# Substitutions in a nanobody against bacterial lysine–tRNA ligase

Target sequence, possibly a single domain of the ligase: MELQFVESSMIQAFGYDEKTETLLVIFNSGKTYQYSEVPKETYEGLLASDSKGSYMRNFVIDCYPYVLMKKR

Starting nanobody (VHH): EVQLVESGGGVVQPGGSLRLSCAASGFTFGLKGMYWYRQAAGIERELIASIYAGNRTYYADSVKGRFTISRDNSENTMYLQMNSLRAEDTGLYYCVKKTSTIDDGGDIVPEEHWGQGTLVTVSS

Predicted complex (target, then binder):
Amino acid sequence: MELQFVESSMIQAFGYDEKTETLLVIFNSGKTYQYSEVPKETYEGLLASDSKGSYMRNFVIDCYPYVLMKKR
Amino acid sequence: EVQLVESGGGVVQPGGSLRLSCAASGFTFGLKGMYWYRQAAGIERELIASIYAGNRTYYADSVKGRFTISRDNSENTMYLQMNSLRAEDTGLYYCVKKTSTIDDGGDIVPEEHWGQGTLVTVSS
Repeated sequence: MELQFVESSMIQAFGYDEKTETLLVIFNSGKTYQYSEVPKETYEGLLASDSKGSYMRNFVIDCYPYVLMKKR
Repeated sequence: EVQLVESGGGVVQPGGSLRLSCAASGFTFGLKGMYWYRQAAGIERELIASIYAGNRTYYADSVKGRFTISRDNSENTMYLQMNSLRAEDTGLYYCVKKTSTIDDGGDIVPEEHWGQGTLVTVSS
């Protein structure tokens, strides 16, 4: 999974694994959330979006099952 | 403000069918996850079905193969089709929406919005 590092008010990085349909998102807090069953189109939209925070709120948060990954 | 109103409950014989509806206002479904819970007397609330973006669905083992969750985004309504009903399916059925915020520690904190419930009674 290749991480994309970004400047955003909400997140610092995200990555996607097409084979597992898994989106990994590292929030600015340092916490990492793993979203399951995320279509490639959603990842591509996040990658192309002008506002990562707005895209996350509208199309990722509350849209897919997730788990909080390891603690810091 | 988010409001959820369930309907379609009633009395049905074992083996019968019911279709529950959940009408939503104050938000648009879109891609957001929606949930059905039920509560029988003296038992904690049980998550029985959920639907996520792309119409990905999950079911509790107790209802799998008998219940079907669906939604119509143009009508802002979620449904639960219940077939082959059994006495143990008797209870209050709630639709639920979770709305997440980011707390001071950067955690996603779900806030739950519950309807008032619709009663399903499976009795001969």

The site comprised the target's Ile61–Pro65 loop, a helix carrying Arg57, strand residues including Phe27, Lys31 and Tyr33, and the acidic Glu21 and Glu37. All three binder CDRs made contact. Numbering runs sequentially along each chain and follows no antibody scheme.

Nothing was tested at the bench: all structures and binding effects were model predictions. Each design was built on, and compared with, the best so far, called the working design.

## p.Pro110Glu

Binder Pro110, in CDR3, only grazed target Tyr66. With glutamate there, predicted affinity increased, and the substitution was kept. Glu110 lay against that tyrosine and hydrogen-bonded to it, probably helping by supplying an acceptor that the proline side chain lacks.

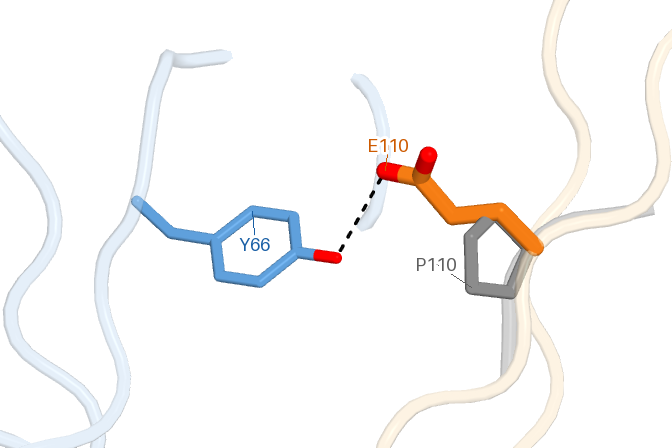
The p.Pro110Glu substitution beside target Tyr66, with the old side chain gray, the new one orange and the target blue. In every panel, a dashed line is a polar contact in that particular model; some don't hold up in repeat predictions, and the text doesn't count them.

## p.Gly33His

Binder Gly33, in CDR1, shared a backbone-to-backbone hydrogen bond with target Asp62. Histidine was computed to be strongly unfavorable and was dropped. The complex could not be modelled reliably, possibly because a ring did not fit where the backbones met.

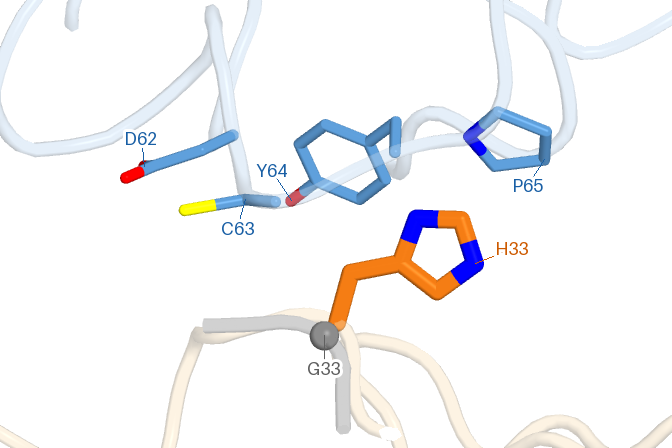
The p.Gly33His substitution with target Asp62 through Pro65.

## p.Ser100Glu

In CDR3, binder Ser100 hydrogen-bonded to target Asp62 through both backbone and side chain. The glutamate design was far less likely to bind, by the model, so serine stayed. No dependable structure emerged; repulsion between neighboring carboxylates was a plausible cause.

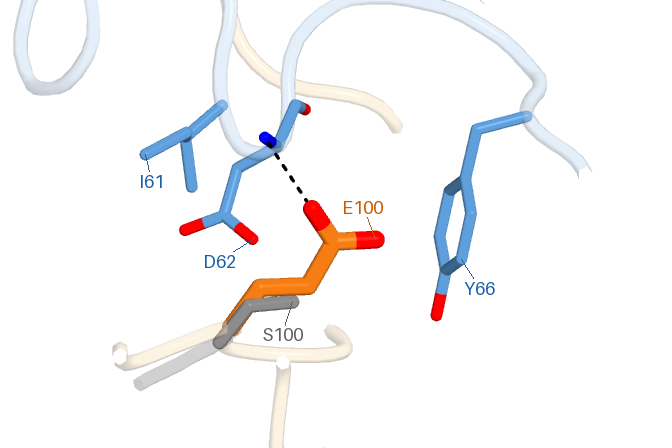
The p.Ser100Glu substitution near target Ile61, Asp62 and Tyr66.

## p.Leu31Tyr and p.Ala53Val

Binder Leu31 (CDR1) rested on target Phe59, while binder Ala53 (CDR2) touched target Cys63 and Tyr64 and bonded to the cysteine's backbone. Predicted affinity decreased sharply, and neither substitution was kept. The binder's placement became uncertain. Either larger side chain may have crowded the interface.

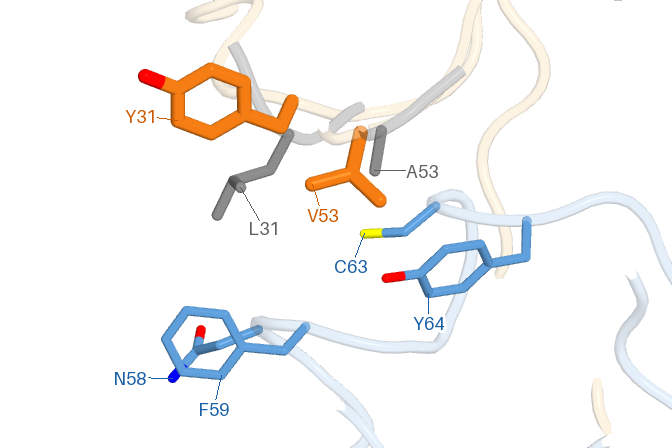
The p.Leu31Tyr and p.Ala53Val substitutions with target Asn58, Phe59, Cys63 and Tyr64.

## p.Lys32Leu

Binder Lys32, in CDR1, hydrogen-bonded to the backbone of target Arg57 and Ile61 and lay across Asp62 and Cys63. Leucine was computed to be unfavorable and was discarded. Its contacts could not be assigned, but losing the amine that donated those bonds probably mattered.

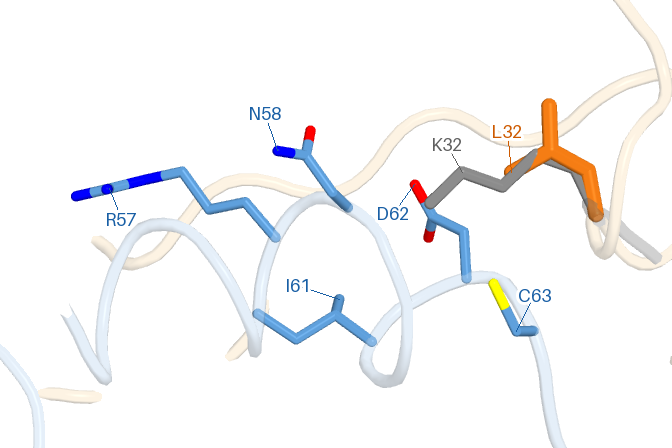
The p.Lys32Leu substitution among target Arg57, Ile61, Asp62 and Cys63.

## p.Gly33Ala and p.Asp103Thr

Binder Gly33 held its backbone bond to target Asp62, whereas binder Asp103 (CDR3) had no stable partner. Predicted affinity increased, and both substitutions entered the working design. Ala33 kept the bond and Thr103 also lacked a partner, so contacts did not explain the gain. Alanine may have stiffened CDR1, but its effect was not isolated.

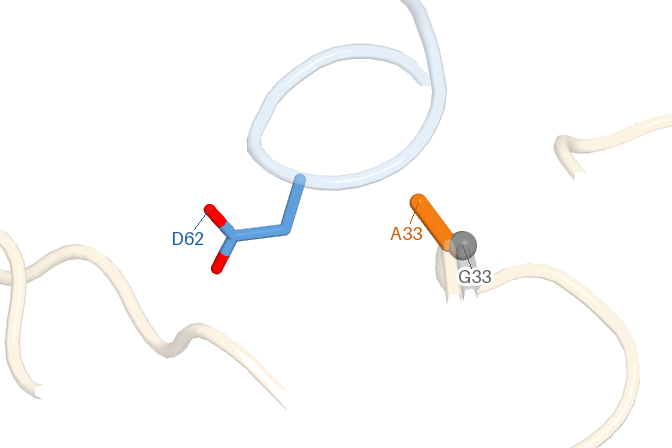
The p.Gly33Ala substitution beside target Asp62.

## p.Gly105Ser

Binder Gly105, in CDR3, brushed target Ser29. Predicted affinity was essentially unchanged with serine, and glycine stayed. The new residue touched just as lightly. Elsewhere, binder Tyr58 let go of target Glu37 without evident cost.

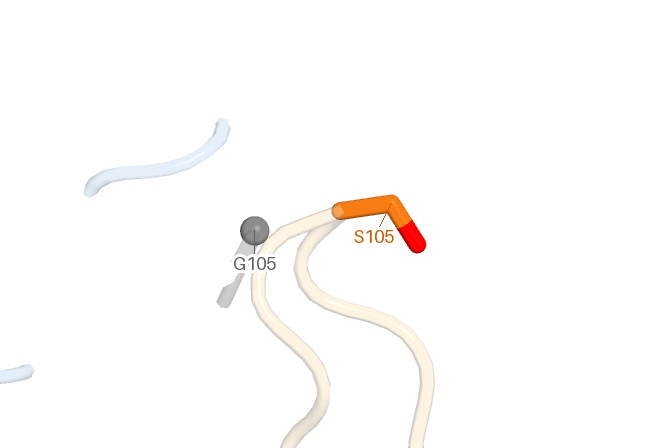
The p.Gly105Ser substitution, with no target residue near enough to draw.

## p.Ala33Lys and p.Asp107Lys

Binder Ala33 bonded to the backbone of target Asp62, and binder Asp107 (CDR3) formed a salt bridge with target Lys31. By the model, the two lysines made binding much less likely, and both were rejected. No trustworthy arrangement was found. Bulk at binder position 33 or repulsion from target Lys31 could have been responsible.

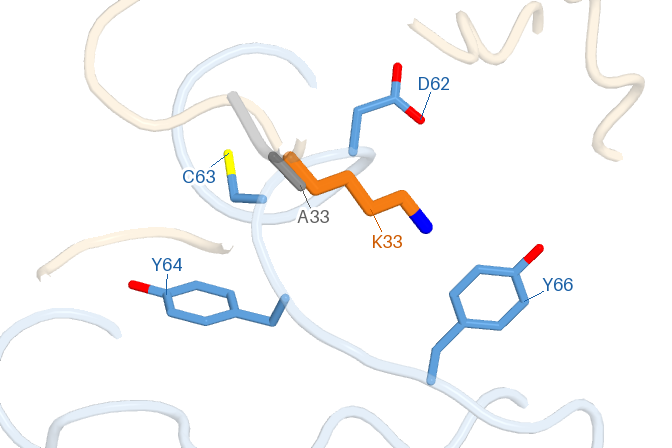
The p.Ala33Lys substitution with target Asp62, Cys63, Tyr64 and Tyr66.

## p.Tyr52Gln, p.Arg56Tyr and p.Ser100Asn

In CDR2, binder Tyr52 lay against target Tyr64 and Pro65, and binder Arg56 formed salt bridges with target Glu21 and Glu37. Binder Ser100 bonded to target Asp62. The trio was computed to be highly unfavorable and was dropped. The model could not place the binder with certainty. Lost aromatic packing, lost charge pairing or disturbed hydrogen bonds might each have contributed.

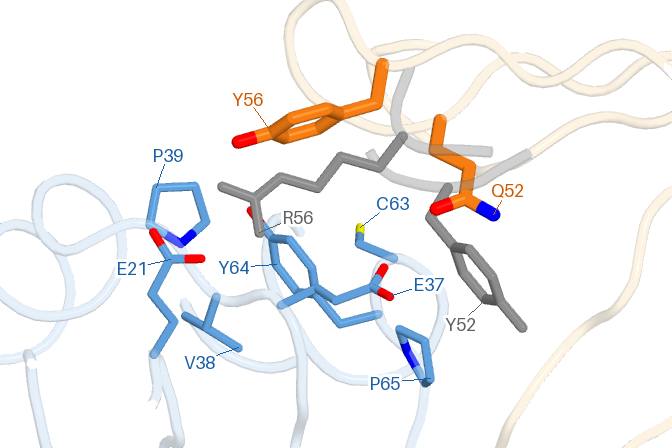
The p.Tyr52Gln and p.Arg56Tyr substitutions near target Glu21, Glu37, Tyr64 and Pro65.

## p.Ala33Gly and p.Val109Ile

Binder Ala33 bonded to target Asp62, while binder Val109 (CDR3) made no lasting contact. Predicted affinity decreased, leaving the working design as it was. Gly33 kept the bond, Ile109 found no partner, and CDR3 even gained backbone bonds. The result fitted a stiffening role for alanine, although isoleucine could also have been costly.

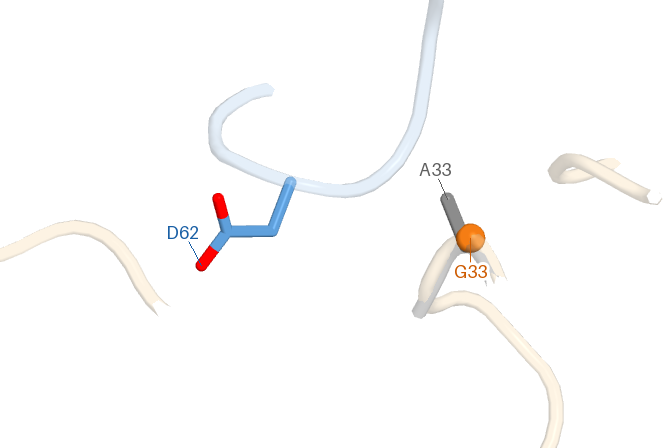
The p.Ala33Gly substitution beside target Asp62.

## p.Ser100Lys

The hydroxyl of binder Ser100 bonded to target Asp62. Lysine was computed to be unfavorable and was not retained. It kept the backbone bond and reached target Tyr33 and Tyr66, but the side-chain bond to Asp62 disappeared. Binder Glu110 also lost its bond to target Tyr66, and binder Asp107 its salt bridge. The longer chain apparently overshot the aspartate.

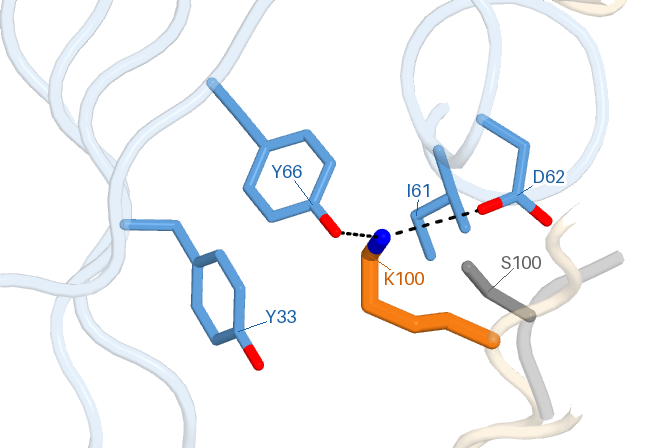
The p.Ser100Lys substitution among target Tyr33, Ile61, Asp62 and Tyr66.

## p.Arg56Asn and p.Gly106Val

Binder Arg56 paired with target Glu21 and Glu37, and the backbone of binder Gly106 (CDR3) bonded to target Ser29. The design was about equally likely to bind, by the model, and was not adopted. Asn56 hydrogen-bonded to Glu37, while Val106 only skimmed Ser29. The lost salt bridges thus seemed dispensable in this pairing.

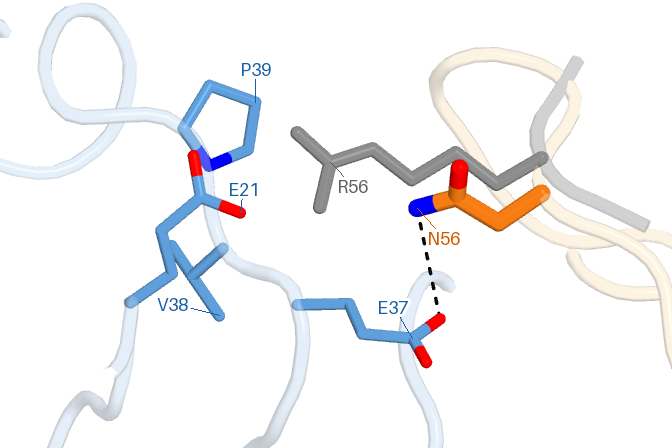
The p.Arg56Asn substitution near target Glu21 and Glu37.

## p.Leu31Asn, p.Ser100Thr and p.Ile102Val

Binder Leu31 touched target Phe59, binder Ser100 bonded to target Asp62, and binder Ile102 (CDR3) rested on target Met10. Predicted affinity increased, and all three substitutions were carried forward.

Asn31 bonded to the backbone of target Asn58. Thr100 preserved both bonds to target Asp62 and added packing against Ile61. Val102 touched target Met10 and Phe27 and made a backbone bond to Arg57. Elsewhere, binder Glu110 gained a bond to target Tyr33, while binder Tyr58 and Asp107 lost their holds on target Glu37 and Lys31. A closer fit was plausible, though no single substitution could be credited.

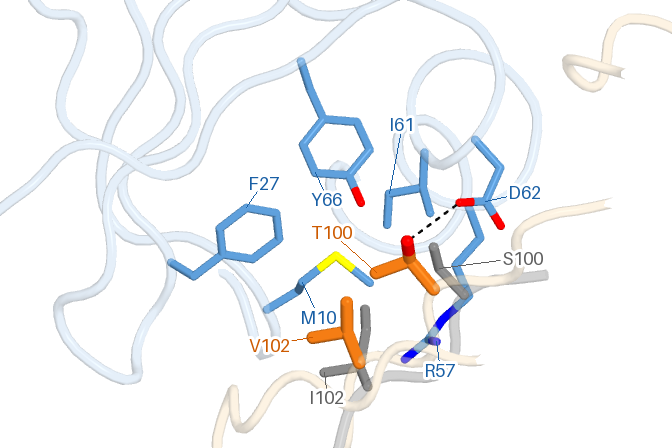
The p.Ser100Thr and p.Ile102Val substitutions with target Met10, Phe27, Arg57, Ile61 and Asp62.

## p.Lys97Ala

Binder Lys97, in CDR3, formed a salt bridge with target Asp62. Alanine made binding less likely, by the model, so lysine stayed. Ala97 made no steady contact, suggesting that the charge pair had been useful.

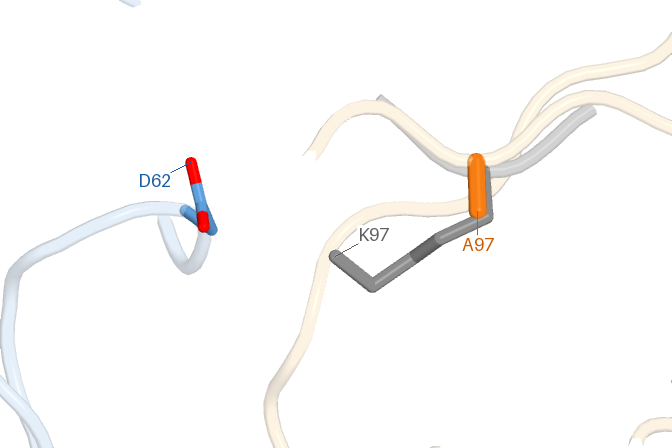
The p.Lys97Ala substitution near target Asp62.

## p.Asp107Gly and p.Val109Thr

By now binder Asp107 only brushed target Ser29, and binder Val109 still lacked a partner. The pair was computed to be neutral and was left out. Gly107 and Thr109 were similarly detached, which probably explained the indifference.

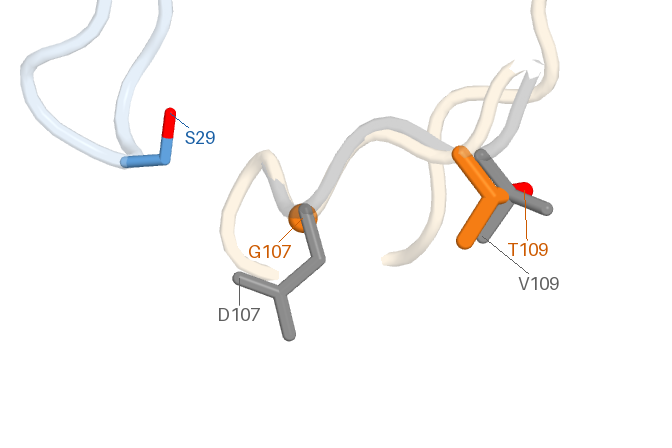
The p.Asp107Gly and p.Val109Thr substitutions with target Ser29.

## p.Lys32Val and p.Gly106His

Binder Lys32 bonded to the backbone of target Arg57 and Ile61, and binder Gly106 to target Ser29. Predicted affinity decreased, and both originals stayed. All those bonds vanished: Val32 scarcely reached target Asp62 and Cys63, and His106 only grazed Ser29. Given the earlier leucine result, losing lysine was the likelier cause.

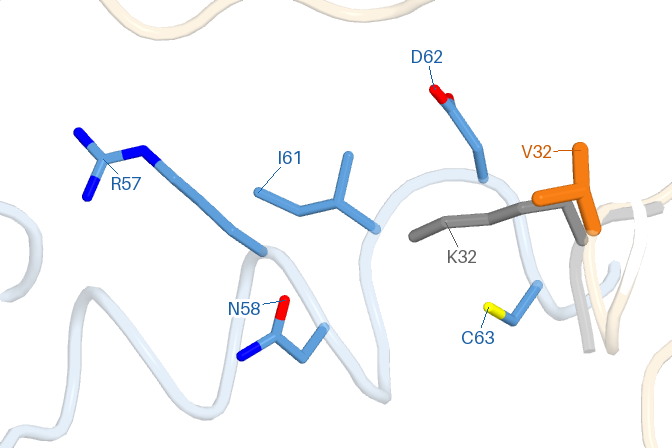
The p.Lys32Val substitution among target Arg57, Ile61, Asp62 and Cys63.

## p.Tyr58Arg and p.Asp107Arg

Binder Tyr58, in CDR2, no longer had a steady contact, and binder Asp107 lightly touched target Ser29. The two arginines were computed to be favorable and joined the working design. Arg58 formed a salt bridge with target Glu37 and lay against Pro65. Arg107 stayed peripheral, though binder Gly105 gained a backbone bond to target Ser29. The new charge pair offered a likely explanation, but neither arginine was tested alone.

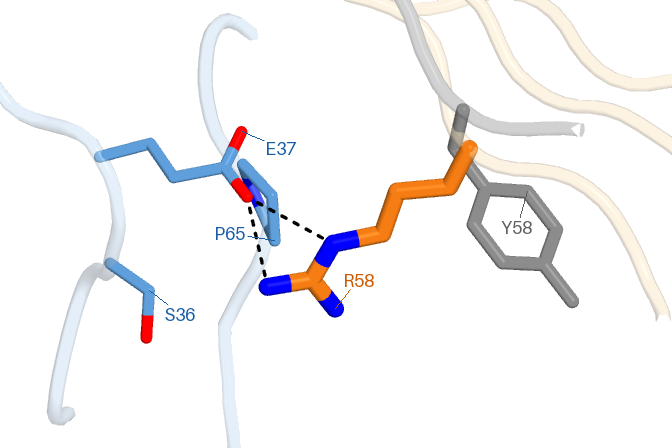
The p.Tyr58Arg substitution near target Ser36, Glu37 and Pro65.

## p.Lys97His, p.Thr100Arg and p.Ile108Met

Binder Lys97 and Thr100 both held target Asp62, while binder Ile108 (CDR3) sat against target Phe27, Lys31 and Tyr33. Predicted affinity decreased, and the set was rejected. His97 lost the salt bridge, and Arg100 traded the side-chain bond to Asp62 for bonds to target Tyr33 and Tyr66. Met108 touched target Phe27, Tyr33 and Ile61. A looser hold on Asp62 probably outweighed the new contacts.

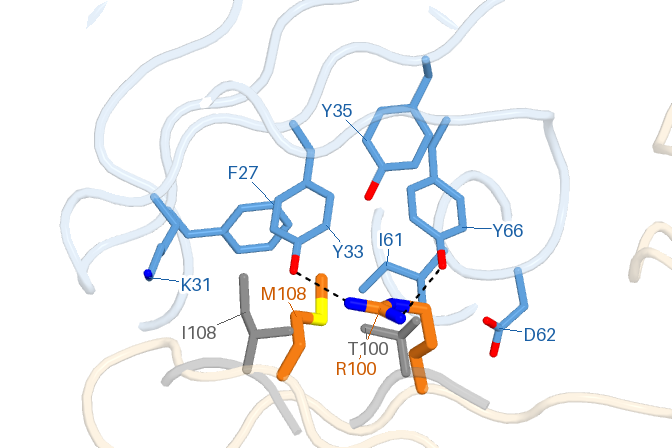
The p.Thr100Arg and p.Ile108Met substitutions with target Phe27, Tyr33, Ile61, Asp62 and Tyr66.

## What the predictions favored

The best design overall came from the p.Tyr58Arg and p.Asp107Arg step: EVQLVESGGGVVQPGGSLRLSCAASGFTFGNKAMYWYRQAAGIERELIASIYAGNRTRYADSVKGRFTISRDNSENTMYLQMNSLRAEDTGLYYCVKKTTTVTDGGRIVEEEHWGQGTLVTVSS

It also carried p.Leu31Asn, p.Gly33Ala, p.Ser100Thr, p.Ile102Val, p.Asp103Thr and p.Pro110Glu. By the model, it was far more likely to bind than the starting nanobody, and its interface was confidently predicted.

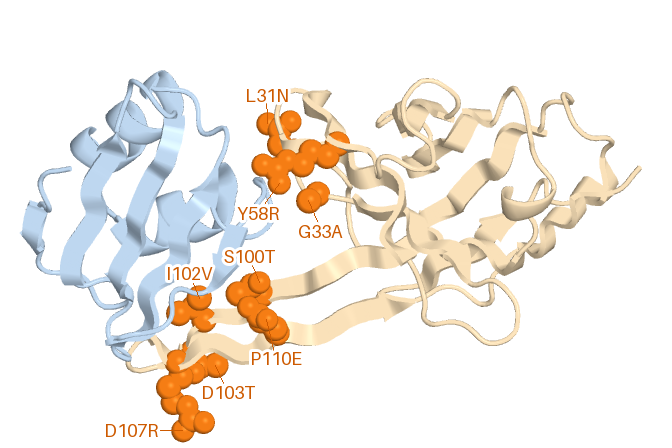
The final complex, with the target pale blue, the binder pale orange and substituted side chains as orange spheres.

The predictions favored surrounding target Asp62 with a lysine at binder position 97, a small hydroxyl side chain at 100 and a small residue, probably alanine, at 33. Binder Lys32 supplied a donor for the nearby target backbone, while the binder's aromatic Tyr52 and small Ala53 covered target Cys63–Pro65. Aliphatic residues at binder positions 102 and 108 suited target Met10, Phe27 and Tyr33, and binder Glu110 offered the target tyrosines an acceptor. Arginine at binder position 58 appeared to suit target Glu37, whereas position 107 tolerated varied side chains once its salt bridge had gone.

On the binder, the predictions argued against bulk at 33, aliphatic replacements at 32, long charged side chains at 100 and loss of the positive charge at 97.